# Side-chain swaps in a minibinder against a Chloroflexota hydrolase

Target, a hydrolase from Chloroflexota: MNIFFDVDYTILGADGSMRPDTEETFQKLIADGHVVYVWSGVGIRRAEVRRLGLESYVSDIFQKPIEDYEQGLATWGVTTRPDFVIDDHPEIVRNFGGFVCSPYYWRNANDTEMQQIYRVIADVVATGGSEHDAYRSGT

Starting binder: SRRRQLERFQELAEEMEKIKSEEKEDKLIAKQNKALDKLWKKYLRGKITEAEYDKKLDELLDKNEKTIEAVLAAE

Computed backbone of the complex, before any changes:
Amino acid sequence: MNIFFDVDYTILGADGSMRPDTEETFQKLIADGHVVYVWSGVGIRRAEVRRLGLESYVSDIFQKPIEDYEQGLATWGVTTRPDFVIDDHPEIVRNFGGFVCSPYYWRNANDTEMQQIYRVIADVVATGGSEHDAYRSGT
Amino acid sequence: SRRRQLERFQELAEEMEKIKSEEKEDKLIAKQNKALDKLWKKYLRGKITEAEYDKKLDELLDKNEKTIEAVLAAE
Repeated sequence: MNIFFDVDYTILGADGSMRPDTEETFQKLIADGHVVYVWSGVGIRRAEVRRLGLESYVSDIFQKPIEDYEQGLATWGVTTRPDFVIDDHPEIVRNFGGFVCSPYYWRNANDTEMQQIYRVIADVVATGGSEHDAYRSGT
Repeated sequence: SRRRQLERFQELAEEMEKIKSEEKEDKLIAKQNKALDKLWKKYLRGKITEAEYDKKLDELLDKNEKTIEAVLAAE
């Protein structure tokens, strides 16, 4: 699957910390044959992806459409349609399918969201869906 | 507004960095994260509306701001 992660409050907190298990989750997704992308409504977040040590795992970095999602892919030069989106904004996740993650605001060593995201993705591959409260099948 | 809430989280993070005791800062952040997660789960599970979530989030940020100010004043 082509898997798209948002930046702010998905992988990166307001305090500049990275959500626990982000690198490990990217590694496991790639090992399972997925392709990992990063996008943000703010713009191309290459500096942040590099600072977090994630650049080698990320196949491309895009600007995210904030509305009109399907037409917005062309508008922002997003050359790959998402199969699964991780975002704290429910609307974009409902559109493409994926996981509505809790917002990661500040460092939290007990945060397990990345582990749950990985498990839901594995369940979607195995069965076509998930019973997780945060899962959305897409429109 | 959503953008204003995001700016508030950044401002609160900057204020918490001023706390001299690393232990007090860590405990405060952990307590705030627990409250934020509890509220998020109510919203995710449909127990409260988006409007109710936004209002309660603002109230929680107001409380967090006051708590941070009190910790800083005590130092």

All structures and binding outcomes here are computational predictions, and none has been measured.

## Arg2Met/Ala13Met/Glu25Asp

In the starting binder, Arg2 and Ala13 touch target His89 and Asp15, respectively, and Glu25 forms a salt bridge with target Arg107. The swaps are predicted to destabilize the complex. The pose shifts and none of the new residues holds a steady contact. Aspartate keeps the charge but may lack the reach. The starting design remains the current lead.

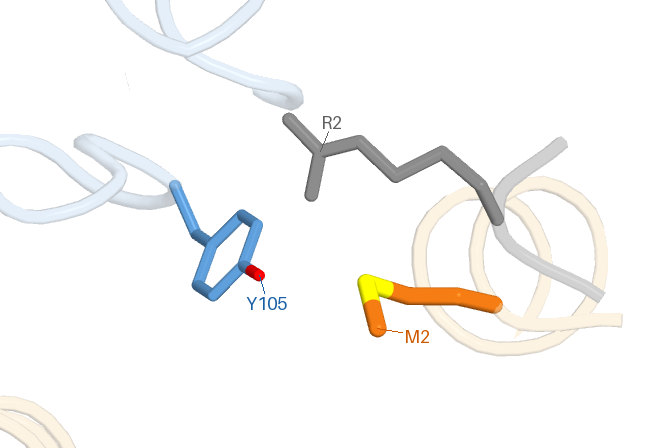
Arg2Met near target Tyr105 (blue), with the old side chain gray, the new one orange and the old binder laid onto the new pose. Only one of the repeated predictions is pictured each time, with dashes for its possible hydrogen bonds; a bond that most other predictions lack is treated as absent in the text.

## Glu25Gln/Gln32Met/Tyr43Val/Leu44Arg

Binder Glu25 pairs with target Arg107, while Gln32 meets target Trp106, Tyr43 target Pro90, and Leu44 target Val100, Asp133 and Ala134. The modelled interface deteriorates sharply. Arg44 bridges to target Glu113 and Asp133, but binder Arg45 loses its own bridge to Asp133, suggesting competition. Val43 appears too short to reach the target.

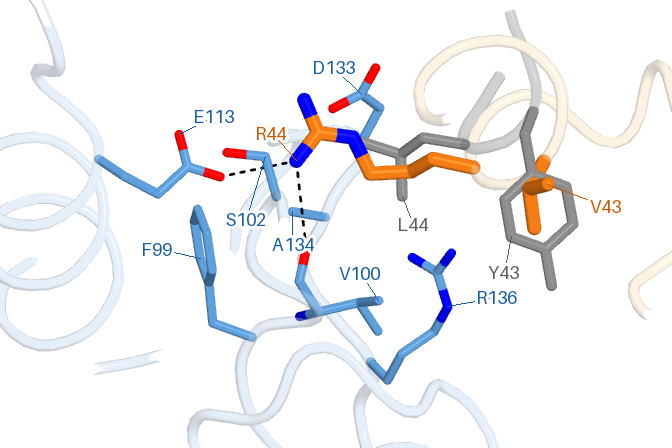
Leu44Arg/Tyr43Val with target Val100, Glu113, Asp133 and Ala134.

## Leu6Phe/Phe9Tyr/Leu44Ala/Arg45Tyr

Binder Leu6 touches target Tyr9, and Phe9 lies against target Tyr105 and Trp106. Leu44 and Arg45 both contact target Asp133. This design comes out far behind in the prediction. The new rings in helix 1 reach target Ala14, but Ala44 and Tyr45 only graze the surface, so lost packing and a lost salt bridge probably outweigh that gain.

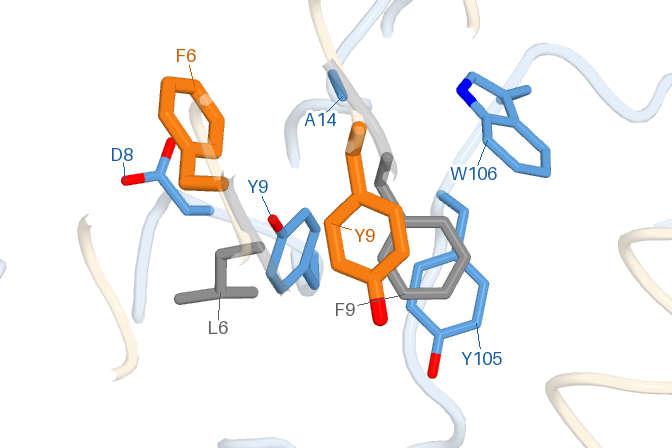
Phe9Tyr/Leu6Phe with target Asp8, Tyr9, Ala14, Tyr105 and Trp106.

## Leu6Trp/Phe9Gln/Gln10Arg/Ala13Glu

Along binder helix 1, Leu6 meets target Tyr9, Phe9 has a backbone hydrogen bond with target Trp106, Gln10 brushes target Tyr9 and Ala14, and Ala13 touches target Asp15. The modelled interface deteriorates. Glu13 hydrogen-bonds to Trp106 but brings negative charge beside Asp15, a possible penalty. Gln9 lacks the backbone bond, and binder Glu25 loses its salt bridge.

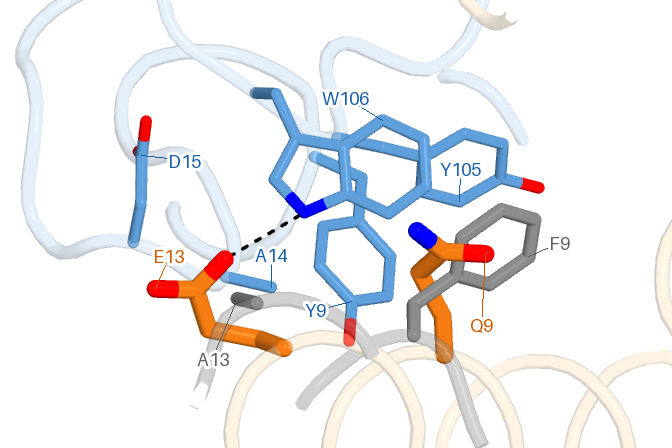
Phe9Gln/Ala13Glu with target Tyr9, Asp15, Tyr105 and Trp106.

## Phe9Ala/Glu15Met/Tyr43Trp

Binder Phe9 rests against target Tyr105 and Trp106, Glu15 has no steady partner, and Tyr43 covers target Pro90. Together the swaps are predicted to stabilize the complex, and this design becomes the current lead. Ala9 keeps the backbone bond to Trp106, and Met15 stays off the target. Trp43 spans Pro90 and target Val100, which binder Leu44 releases. The broader ring plausibly suits this nonpolar patch, though no swap is tested alone.

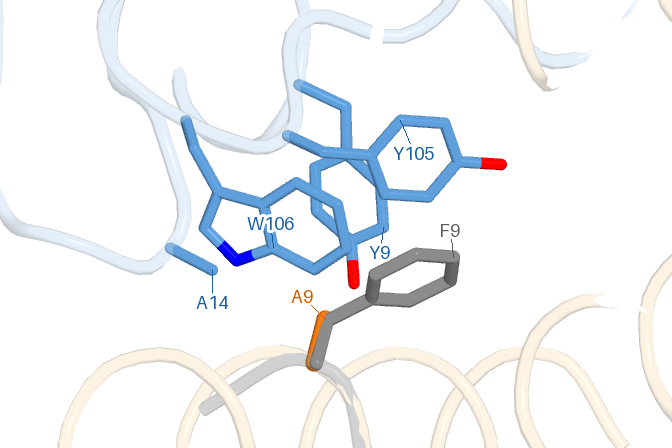
Phe9Ala with target Tyr9, Ala14, Tyr105 and Trp106.

## Ala9Val/Leu12Tyr/Gln32Asp/Tyr53Lys

Binder Ala9, Leu12 and Gln32 all contact target Trp106, and Tyr53 skims target Pro103 and Tyr105. The design comes out behind the current lead in the prediction. Val9 touches target Tyr9 and Tyr105 but gives up the backbone bond. Asp32 and binder Leu36 draw away from Trp106, so a looser fit around that ring may contribute.

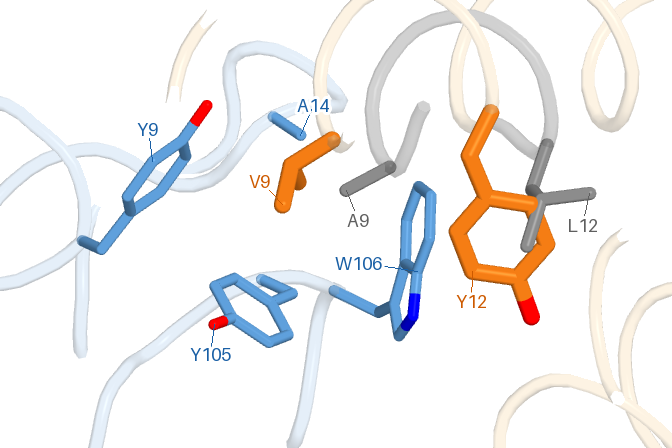
Ala9Val/Leu12Tyr with target Tyr9, Tyr105 and Trp106.

## Met16Leu/Ile29Met/Leu44Met

Binder Met16 lies against target Trp106, Ile29 against target Arg107, and Leu44 against target Asp133 and Ala134. These conservative swaps are predicted to destabilize the complex. Met29 and Met44 gain backbone hydrogen bonds to target Trp106 and Arg136, respectively, while binder Leu6, Ala9 and Asn33 lose theirs. Changes in shape may be enough to unsettle the fit.

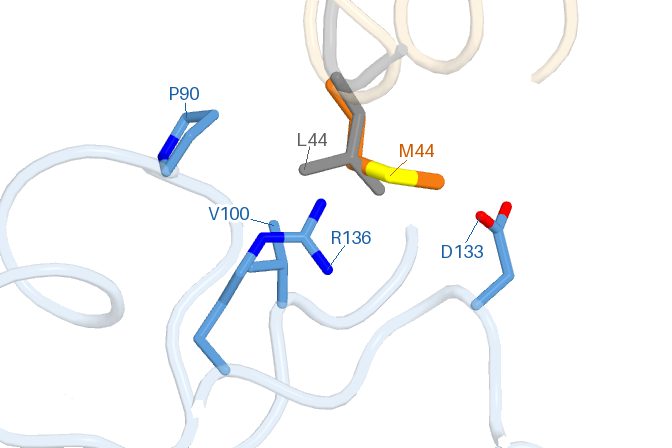
Leu44Met with target Pro90, Val100, Asp133 and Arg136, the old binder laid onto the new pose.

## Ala9Glu/Asp26Asn/Ile29Val/Leu44Val

Binder Ala9 bonds to target Trp106, Asp26 and Ile29 engage target Arg107, and Leu44 touches target Asp133 and Ala134. The modelled interface deteriorates markedly. Glu9 hydrogen-bonds to target Tyr9 and Tyr105 instead, and Val44 moves to target Val100 and Arg136. Neutral Asn26 reduces a salt bridge to a hydrogen bond, one likely cost.

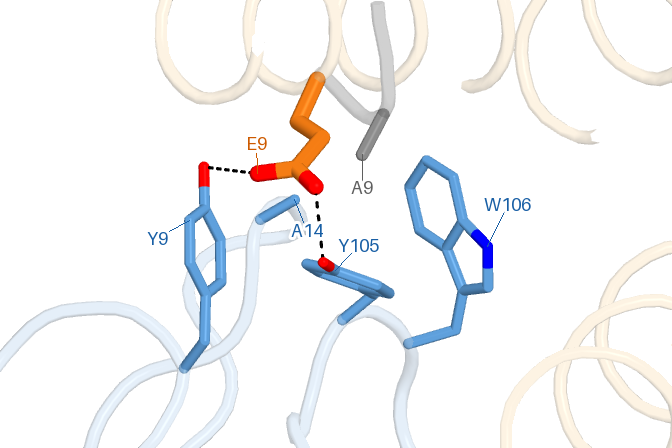
Ala9Glu with target Tyr9, Tyr105 and Trp106.

## Met16Phe/Glu25Arg/Asp37Gln/Lys42Arg

Binder Met16 contacts target Trp106, Glu25 pairs with target Arg107, Asp37 grazes target Ser102, and Lys42 has no steady partner. This design comes out ahead in the prediction and becomes the current lead. Phe16 sets an aromatic ring against Trp106, and binder Asn33 gains a hydrogen bond to that residue's backbone. Arg25 puts like charge near Arg107, but binder Glu17 picks up a salt bridge there, which may compensate. The individual contributions are unresolved.

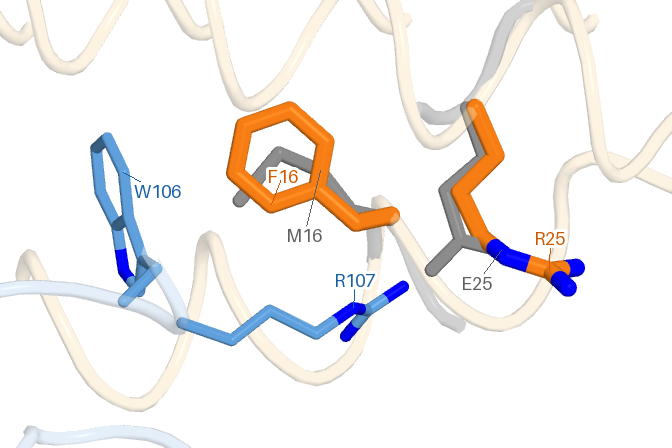
Met16Phe/Glu25Arg with target Trp106 and Arg107.

## Ala9Leu/Asp26Ala/Asn33Arg/Leu36Ile

Binder Ala9 and Leu36 contact target Trp106, Asp26 pairs with target Arg107, and Asn33 bonds to the backbone of both. The swaps are predicted to destabilize the complex severely. Ala26 loses the salt bridge, and Leu9 and Arg33 lose their bonds to Trp106. Removing an acid and adding a base near Arg107 probably works against this cationic site.

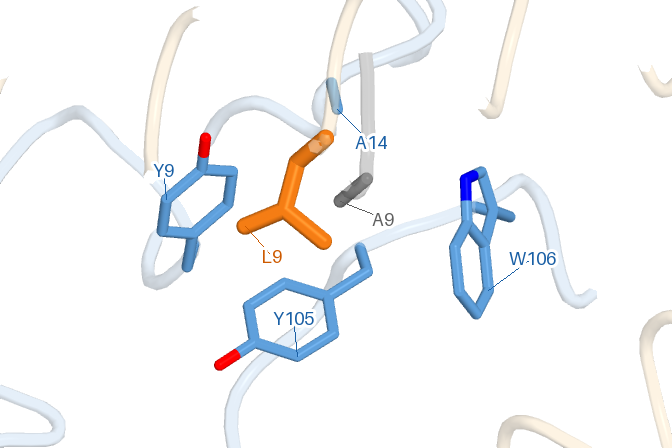
Ala9Leu with target Tyr9, Tyr105 and Trp106.

## Arg2His/Ala9Leu/Gln32Phe/Trp43Ser

In the current lead, Arg2 bridges to target Asp6 and Asp88, Ala9 bonds to target Trp106, Gln32 brushes that residue, and Trp43 covers target Pro90 and Val100. The modelled interface deteriorates. Leu9 and Phe32 both lie against Trp106, but His2 and Ser43 lose steady contact. Histidine, shorter and mostly neutral, seems a poor substitute at the acidic site.

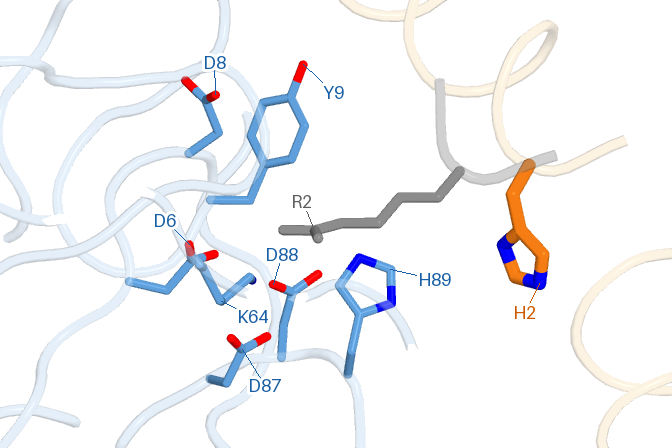
Arg2His with target Asp6, Asp8, Lys64 and Asp88.

## Trp40Met/Leu44Lys/Arg45Tyr

Binder Trp40 spans target Val100 through Pro103, Leu44 touches target Asp133 and Ala134, and Arg45 pairs with Asp133. The design falls far behind in the prediction. Met40 reaches only target Ser102 and Pro103, and Tyr45 cannot form a salt bridge. Lys44 finds target Glu113, apparently too little to offset those losses.

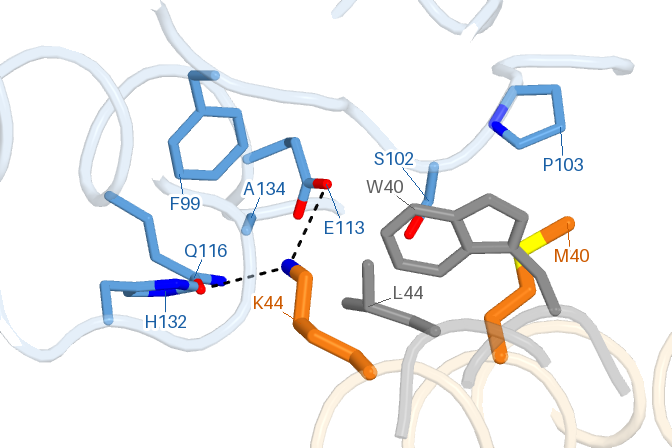
Leu44Lys/Trp40Met with target Ser102, Pro103, Glu113 and Ala134.

## Gln5Phe/Glu17Ser/Asn33Gln/Trp43Arg

Binder Gln5 has a backbone bond with target Tyr9, Glu17 pairs with target Arg107, Asn33 bonds to the backbone of target Trp106 and Arg107, and Trp43 covers target Pro90 and Val100. A large destabilization is predicted. Gln33 trades the Arg107 bond for one to target Asn108. Phe5, Ser17 and Arg43 lose hold of Tyr9, Arg107 and Val100, respectively, so the cost is probably shared.

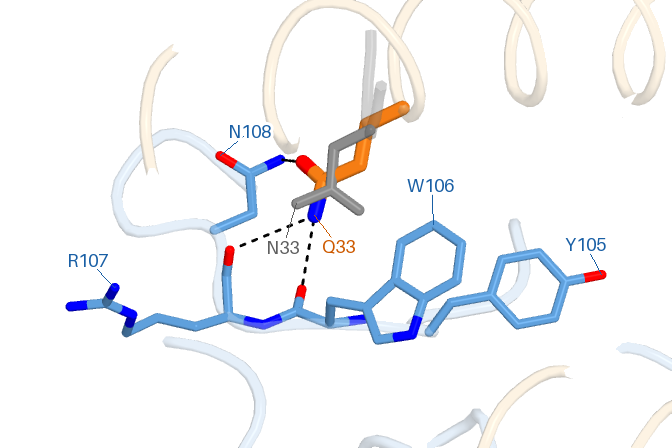
Asn33Gln with target Trp106, Arg107 and Asn108.

## Leu12Tyr/Glu17Trp/Asn33Trp

Binder Leu12 touches target Trp106, while Glu17 and Asn33 make polar contacts with target Arg107. The modelled interface deteriorates greatly. Trp33 spreads over target Tyr104, Tyr105, Trp106 and Asn108 without hydrogen bonding, and both Trp17 and binder Asp26 lack a bridge to Arg107. Aromatic bulk seems unable to replace these polar contacts.

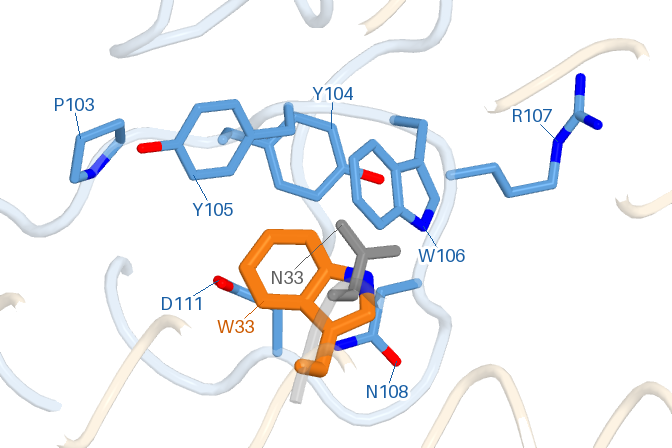
Asn33Trp with target Tyr104, Tyr105, Trp106 and Asn108.

## Gln5Arg/Ala9Gln/Glu17Asp/Asp26Asn

Binder Gln5 and Ala9 make backbone bonds with target Tyr9 and Trp106, respectively, and Glu17 and Asp26 pair with target Arg107. This design comes out far behind in the prediction. Gln9 and Asp17 preserve the earlier bonds, whereas Arg5 and Asn26 only graze their partners. Losing the charge at position 26 is again a plausible cause.

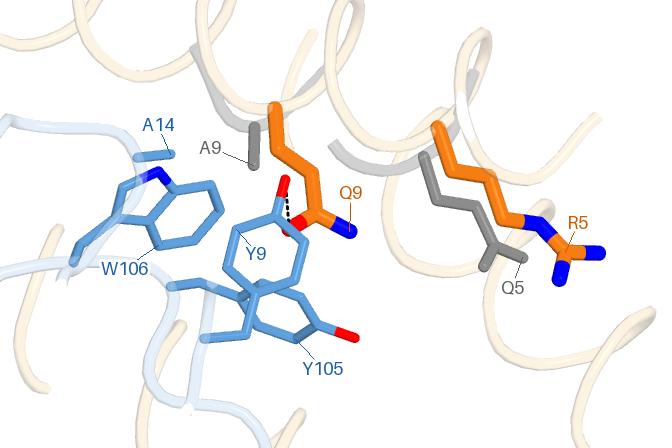
Ala9Gln/Gln5Arg with target Tyr9, Tyr105 and Trp106.

## Ala9Met/Glu14Ala/Gln32Ser/Leu57Met

Binder Ala9 bonds to target Trp106, Glu14 has no steady partner, and Gln32 and Leu57 skim target Trp106 and Tyr105, respectively. The predicted outcome is essentially unchanged, and the current lead stays. Met9 and Met57 add packing against Tyr105, and Ser32 hydrogen-bonds to Trp106. These gains may balance the backbone bonds lost at binder positions 5, 6, 9 and 33.

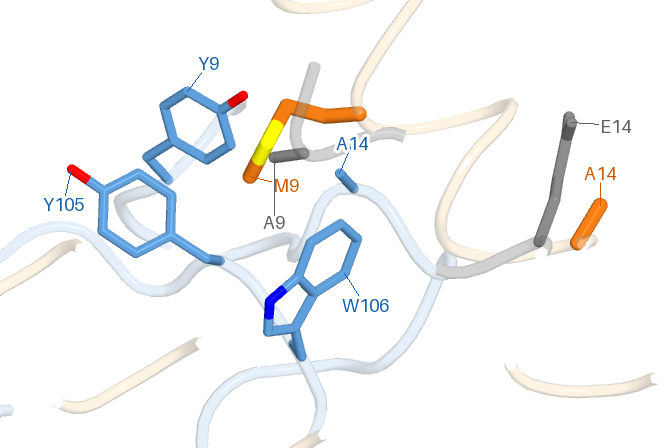
Ala9Met/Glu14Ala with target Tyr9, Tyr105 and Trp106.

## Final design and target preferences

The best design combines Phe9Ala/Glu15Met/Tyr43Trp with Met16Phe/Glu25Arg/Asp37Gln/Lys42Arg. It comes out ahead of the start in the prediction, with a confidently modelled interface.

Final binder: SRRRQLERAQELAEMFEKIKSEEKRDKLIAKQNKALQKLWKRWLRGKITEAEYDKKLDELLDKNEKTIEAVLAAE

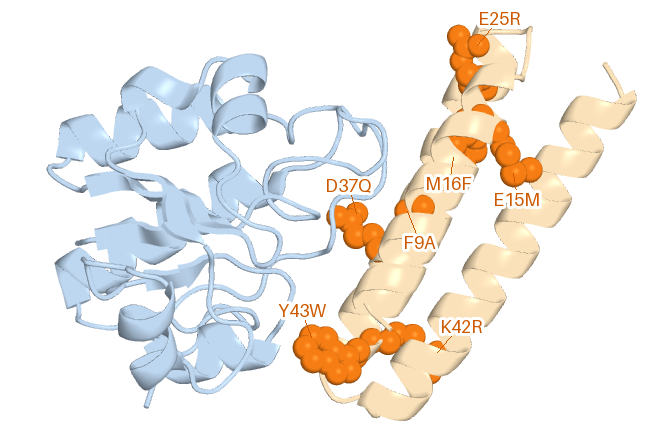
The final complex, with the target pale blue, the binder pale orange and side chains that differ from the start as orange spheres.

Because swaps come in groups, preferences at single positions are inferences. The predictions favor nonpolar binder residues around target Trp106 (Leu12, Phe16 and Leu36), with a compact amide, Asn33, bonding to the target backbone. Alanine suffices at binder position 9, and methionine appears tolerated. Target Arg107 is best served by acids at binder positions 17 and 26, while the acid at 25 seems dispensable once Glu17 engages.

Broad rings at binder positions 40 and 43 suit target Pro90 and Val100 through Pro103, with leucine beside them at 44. Arginines at binder positions 2 and 45 match the target's acidic sites, Asp6 with Asp88 and Asp133, respectively. The predictions disfavor designs that shrink those rings, place a base at 44, enlarge Asn33 or neutralize these salt bridges, even when new contacts appear elsewhere.